Researcher: A lone tryptophan near the end of the chain marks this helical site on a PKHD-type hydroxylase from Pseudomonadota. The binder is a minibinder of 94 residues.

The target sequence is: MAFLIENAIDNHSLLAIQDAVADSSLYQDGKLTAGKSARQVKQNLQADPEAAAILGVKQKIETALASHPLLKRAVYPQRFAKIIISRYQPGMEYGAHIDEACIDNTRTDIAFTLFLSDPDTYSGGELEIHKSDGIEQIKLPAGSAYVYSADTIHRVTPVTAGERFAAIGWIQSKIRLAAHRQTLFDLSQALELLPRNEQNTAARLNILKVKSNLERLWCD

The starting design is: GDDTSSSYRRLRYRYMMRRNDDDDDDDNDEEIAILIQVVISLLQLARSADDDEARILADFAEELLDILFEMVDDNDRDMRRELRDMRRRLRRFQ

Structure prediction before any mutation:
Amino acid sequence: MAFLIENAIDNHSLLAIQDAVADSSLYQDGKLTAGKSARQVKQNLQADPEAAAILGVKQKIETALASHPLLKRAVYPQRFAKIIISRYQPGMEYGAHIDEACIDNTRTDIAFTLFLSDPDTYSGGELEIHKSDGIEQIKLPAGSAYVYSADTIHRVTPVTAGERFAAIGWIQSKIRLAAHRQTLFDLSQALELLPRNEQNTAARLNILKVKSNLERLWCD
Amino acid sequence: GDDTSSSYRRLRYRYMMRRNDDDDDDDNDEEIAILIQVVISLLQLARSADDDEARILADFAEELLDILFEMVDDNDRDMRRELRDMRRRLRRFQ
């Protein structure tokens, strides 16, 4: 399961975040936080996670995503593991890798990339997801997020002009298995689409009954 | 197996492609396709679960099939035959 959250951050907050993350003095070598295999292919910069400006940015991002209706229905978020602010300059890339299964004692069920640079301000820098049925390239407007399963191989293609800023994070779900999350999401979509009228009252209640009881069966 | 999953994917796709504007039943075509996919998913999950969980999943899938039989046109012989086939397969776990 993967999905887009358009305008995940309101415009005022986005502008404040963009200004805060642009400070070059905040950044250090991105390899410092990479696992062994990822370190060999990681060529980027990462903001100091303890900087006051960065702590504020991370809190705003977490609050906005955790409250988002689509993320609630699709992810069943329990807690956020880590949020990293990444920066790519021309010549930088992140080669194909898979994320660590556990970060800060938290299982990484879901990954997200919140784009902080508009796509017309830099060249390259696509998030590339390697699925069993092909490769998907993602490059979203600033303030939009892509949310995807952390169990996939992915990369950031080389940046060849401009700078790519993004927030990267991980979420532990209340529902451990991706197949279970997909089934629950499909039930929620059926409820969203089925008209709320007298004819459908019994059907809607029975769908909700099934969904709620599957949640009881599958929730950690 | 794979043959069952492929058959049901084609069924879901075929139903979605038959969306017409004749009456109120056309407004539910997407919901029907989604519910069919959920029944298929529950059938697949039941095959890999232990006996008790498989029975529970099959019971829930049958509840969704009952809803589907009420939503699908009585004259849609092909769809109703496929729903009966799904019900028969679910009963293996019950």

How are substitutions judged?

Modeller: Structures and outcomes alike are computed rather than measured, with each change in binding reflecting how a structure prediction model scores that variant's interface. Every trial is compared with the parent, the best design so far. Substitutions are always in the binder, and residues numbered above 94 belong to the target.

Researcher: The first trial is L57V, in the binder's third helix. What happens?

Modeller: L57 only grazes the target's L214, L217 and W218. The variant ranks far worse, and no reliable bound pose emerges. Valine is shorter and less suited to a helix, so it may disturb the binder's own packing, but such light contacts do not explain a loss this large.

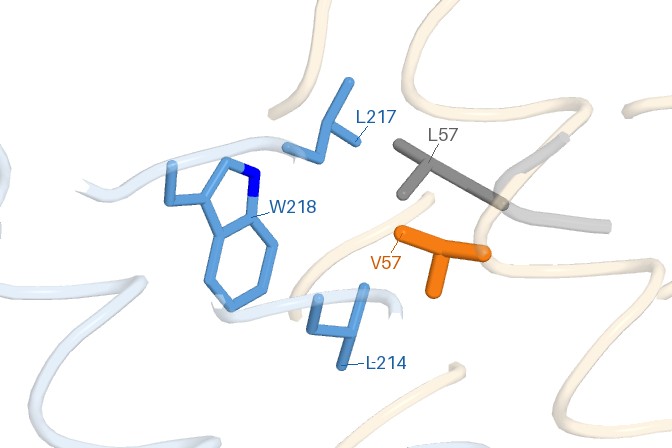
L57V is shown near L214, L217 and W218, with the old side chain gray, the new one orange and target residues blue. Dashes in these pictures mark polar contacts in a single prediction; the text goes by what most predictions agree on, which may be fewer bonds.

Researcher: What about L42F, in the second helix?

Modeller: L42 rests against target L214. Phenylalanine is far inferior by the score, and the binder cannot be placed with confidence. A rigid aromatic ring probably needs more room than this leucine contact offers.

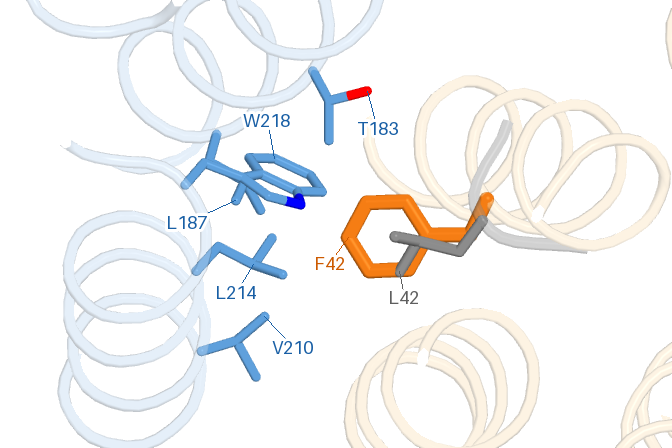
L42F is shown with target T183, L187, V210, L214 and W218.

Researcher: And E30W, earlier in that helix?

Modeller: E30 lies against target L193. The variant ranks about level with the parent, which stays. Tryptophan only brushes L193, so its large nonpolar surface apparently finds little to cover here.

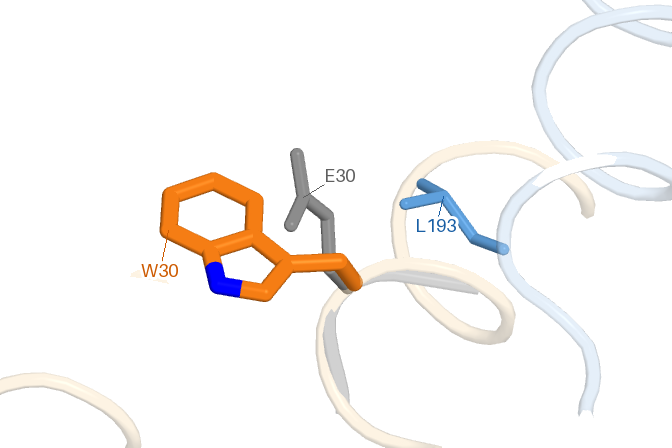
E30W appears beside target L193.

Researcher: How does V38K fare?

Modeller: V38, midway along the second helix, contacts target D186 and L187. Lysine ranks far worse and leaves no dependable pose. Although it could in principle pair with the aspartate, a long, charged side chain probably fits badly where a compact one sits against leucine.

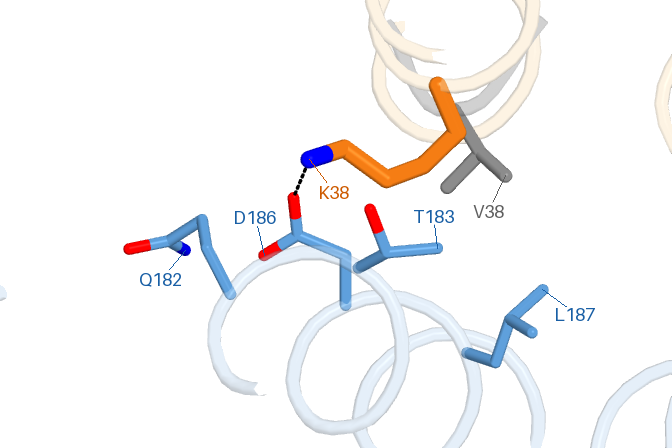
V38K is shown among target Q182, T183, D186 and L187.

Researcher: What if V38M comes together with L45I?

Modeller: These replace the same valine and a leucine farther along the helix that meets target H180 and W218. By the score the pair is far inferior, with no trustworthy placement. Methionine may be too long for position 38, or isoleucine's branch near the backbone may be awkward at 45. The trial cannot separate the two.

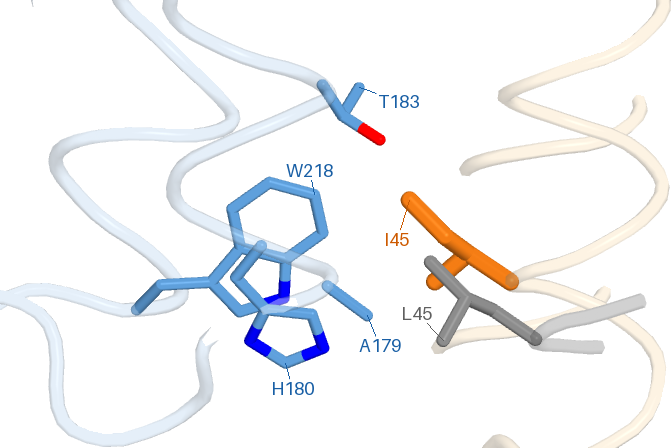
L45I is shown with target A179, H180, T183 and W218.

Researcher: What does S41Y do?

Modeller: S41, also in the second helix, makes only faint contact with target T183. With tyrosine the design ranks far worse, and its pose becomes uncertain. A light contact need not mean spare room: serine may sit in a gap too narrow for a ring.

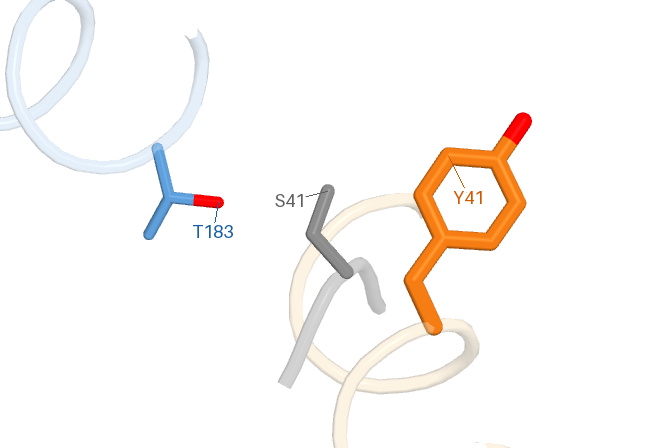
S41Y is shown near target T183, with the variant laid onto the parent's pose.

Researcher: How about E30D with L45M?

Modeller: The parent is still the starting design, with E30 on target L193 and L45 on H180 and W218. This variant ranks better, and both substitutions carry forward. D30 just skims L193, while M45 keeps H180 and W218 and adds A179. Flexible, unbranched methionine may follow that surface more closely, though neither substitution is tested alone, so the credit belongs to the pair.

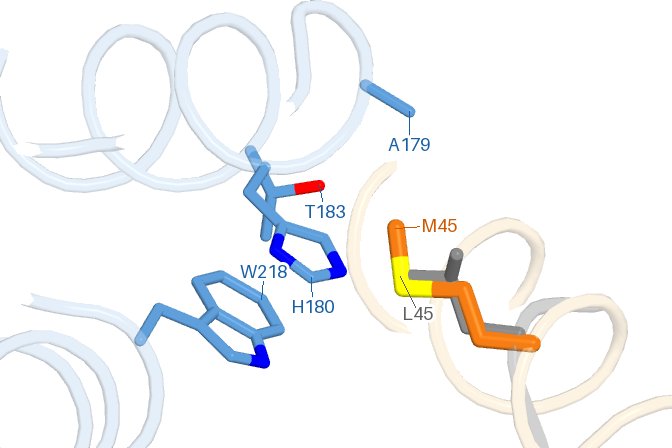
L45M appears with target A179, H180, T183 and W218.

Researcher: On that parent, what comes of F60D?

Modeller: F60, in the third helix, lies across target V210, N213 and L214. Aspartate is superior by the score and joins the parent. D60 retains only V210, while binder I67 gains a contact with target A203. Removing the ring may let the helix settle more comfortably. No salt bridge appears for D60, so the contacts give no reason to credit its charge.

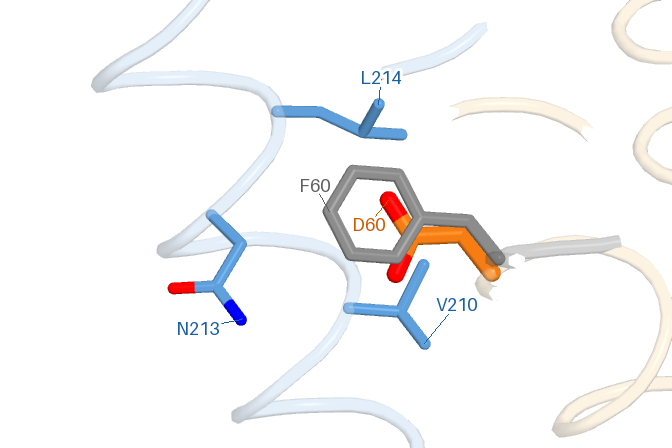
F60D is shown against target V210, N213 and L214.

Researcher: And T4K, in the first helix?

Modeller: T4 has no consistent contact with the target. The ranking is essentially unchanged, so threonine stays. Lysine finds no lasting partner either, presumably because this position lies away from the interface.

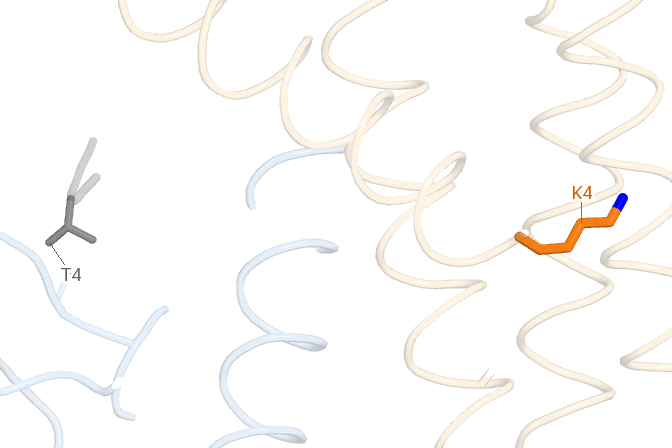
T4K is shown with the old binder laid onto the new pose and no target residue close enough to draw.

Researcher: What about D3F together with L57M?

Modeller: D3 sits in a loop without a regular target partner, and L57 lightly touches target L214, L217 and W218. The pair ranks about the same as the parent and is not kept. F3 stays unengaged. M57 settles against W218, but binder M45 loses target A179 and H180, so one contact may come at the expense of others.

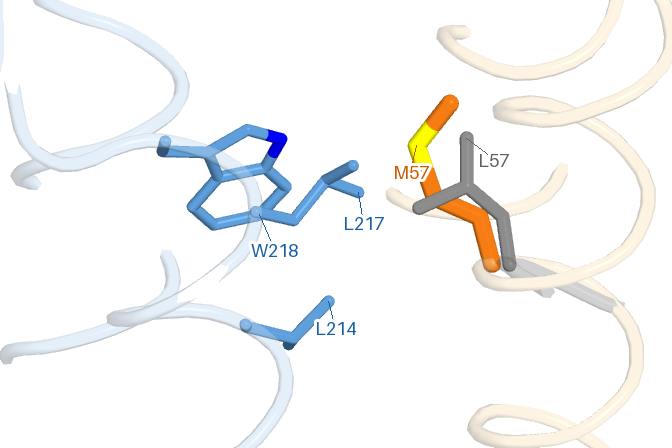
L57M appears near target L214, L217 and W218.

Researcher: What happens with E31V?

Modeller: E31, early in the second helix, leans on target L193 and L194. Valine ranks better and is carried forward. It keeps both leucines and adds A190, and the binder's pose shifts. This patch is nonpolar, so a compact hydrophobic side chain probably suits it better than a carboxylate, which is costly to remove from water.

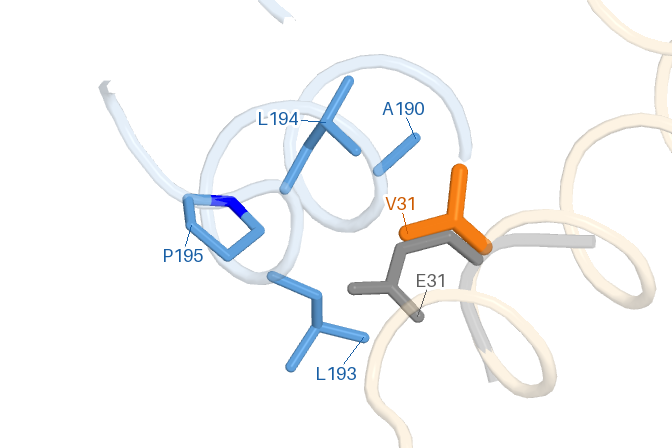
E31V is shown with target A190, L193, L194 and P195.

Researcher: How do I34R and I67Y fare together?

Modeller: In this parent, I34 on the second helix contacts target D186, Q189 and A190, while I67 on the third meets A203 and I207. The combination is inferior by the score and is dropped. R34 keeps D186 and Q189 and forms a salt bridge with D186, but loses A190. Y67 keeps A203 and loses I207. Elsewhere, binder D30 gains target L193 and binder V38 gains T183. The new contacts may not repay the lost isoleucine packing, though either substitution could be responsible.

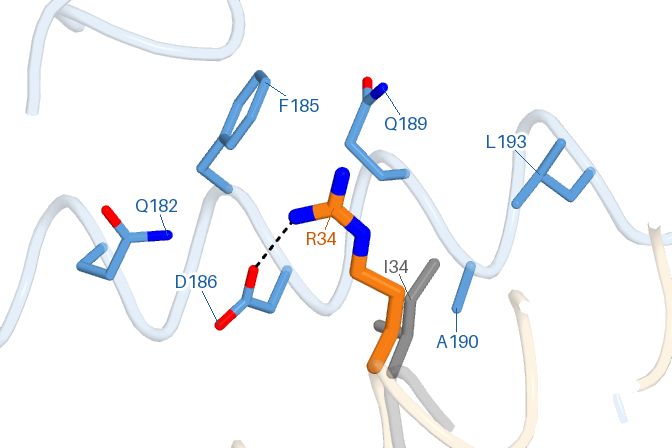
I34R is shown among target Q182, F185, D186, Q189, A190 and L193.

Researcher: What does N28I change?

Modeller: N28, near the start of the second helix, scarcely reaches target L194. The score puts the variant roughly level, so the parent stands. I28 contacts target P195, and binder E63 and M71 gain V210 and L194 respectively. The contacts do not explain why these additions bring no benefit.

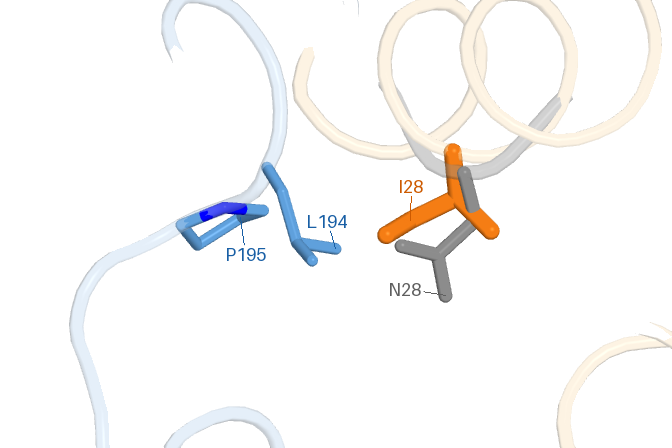
N28I appears beside target L194 and P195.

Researcher: And D27K, next door?

Modeller: D27 makes glancing contact with target L193. Reversing the charge leaves the ranking much as it is, and aspartate stays. Lysine touches L193 just as lightly, suggesting that charge matters little at this edge.

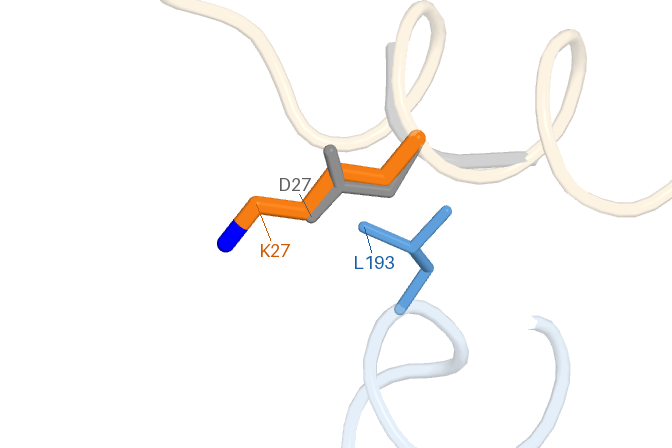
D27K is shown near target L193.

Researcher: What about I67V?

Modeller: I67 rests on target A203 and I207. Valine ranks about equally and is not adopted. It holds A203 but gives up I207, while binder E63 gains target V210. Losing I207 therefore seems tolerable, and is unlikely by itself to explain the result for I34R with I67Y.

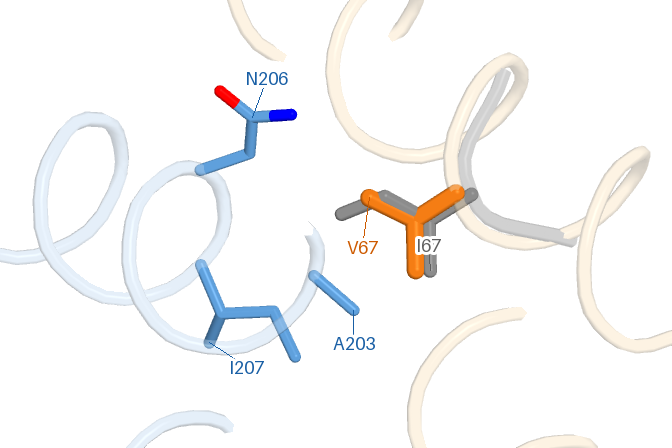
I67V is shown with target A203, N206 and I207.

Researcher: Which design is best overall?

Modeller: The one carrying E30D, E31V, L45M and F60D. It ranks far better than the start, and its interface is predicted with confidence.

Its sequence is: GDDTSSSYRRLRYRYMMRRNDDDDDDDNDDVIAILIQVVISLLQMARSADDDEARILADDAEELLDILFEMVDDNDRDMRRELRDMRRRLRRFQ

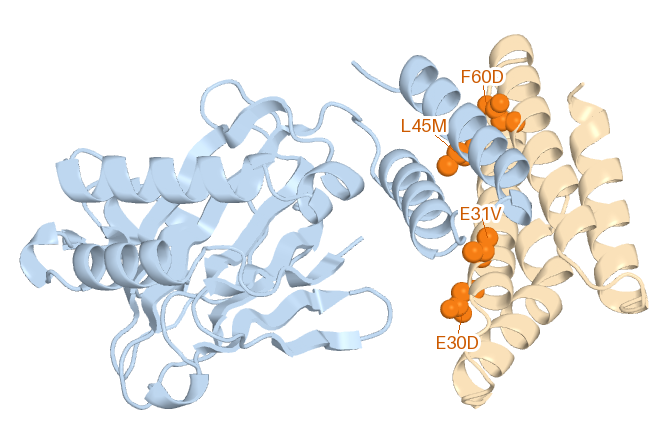
The whole final complex shows the target in pale blue and the binder in pale orange, with side chains that differ from the start as orange spheres.

Researcher: What does this target want from a binder?

Modeller: The predictions favor two helices presenting mostly aliphatic side chains of closely matched size. On the binder's second helix, compact V31 covers target A190, L193 and L194. I34 meets D186, Q189 and A190, L35 meets I207, and V38 fits against D186 and L187. At the tryptophan end, L42 contacts L214 and W218, while flexible M45, favored together with D30, spans A179, H180 and W218.

On the third helix, L64 supplies nonpolar packing against target L187 and V210, and acidic E63 forms a salt bridge with target K209. Position 60 ranks better with a small aspartate than with phenylalanine, and position 67 accepts isoleucine or valine against A203.

The predictions disfavor aromatic bulk at 41 and 42, lysine at 38 and valine at 57, as well as V38M with L45I and I34R with I67Y. The substitutions tried at 4, 27 and 28 make little difference. Overall, they favor a close fit to the target's nonpolar patches over larger side chains or extra contacts alone.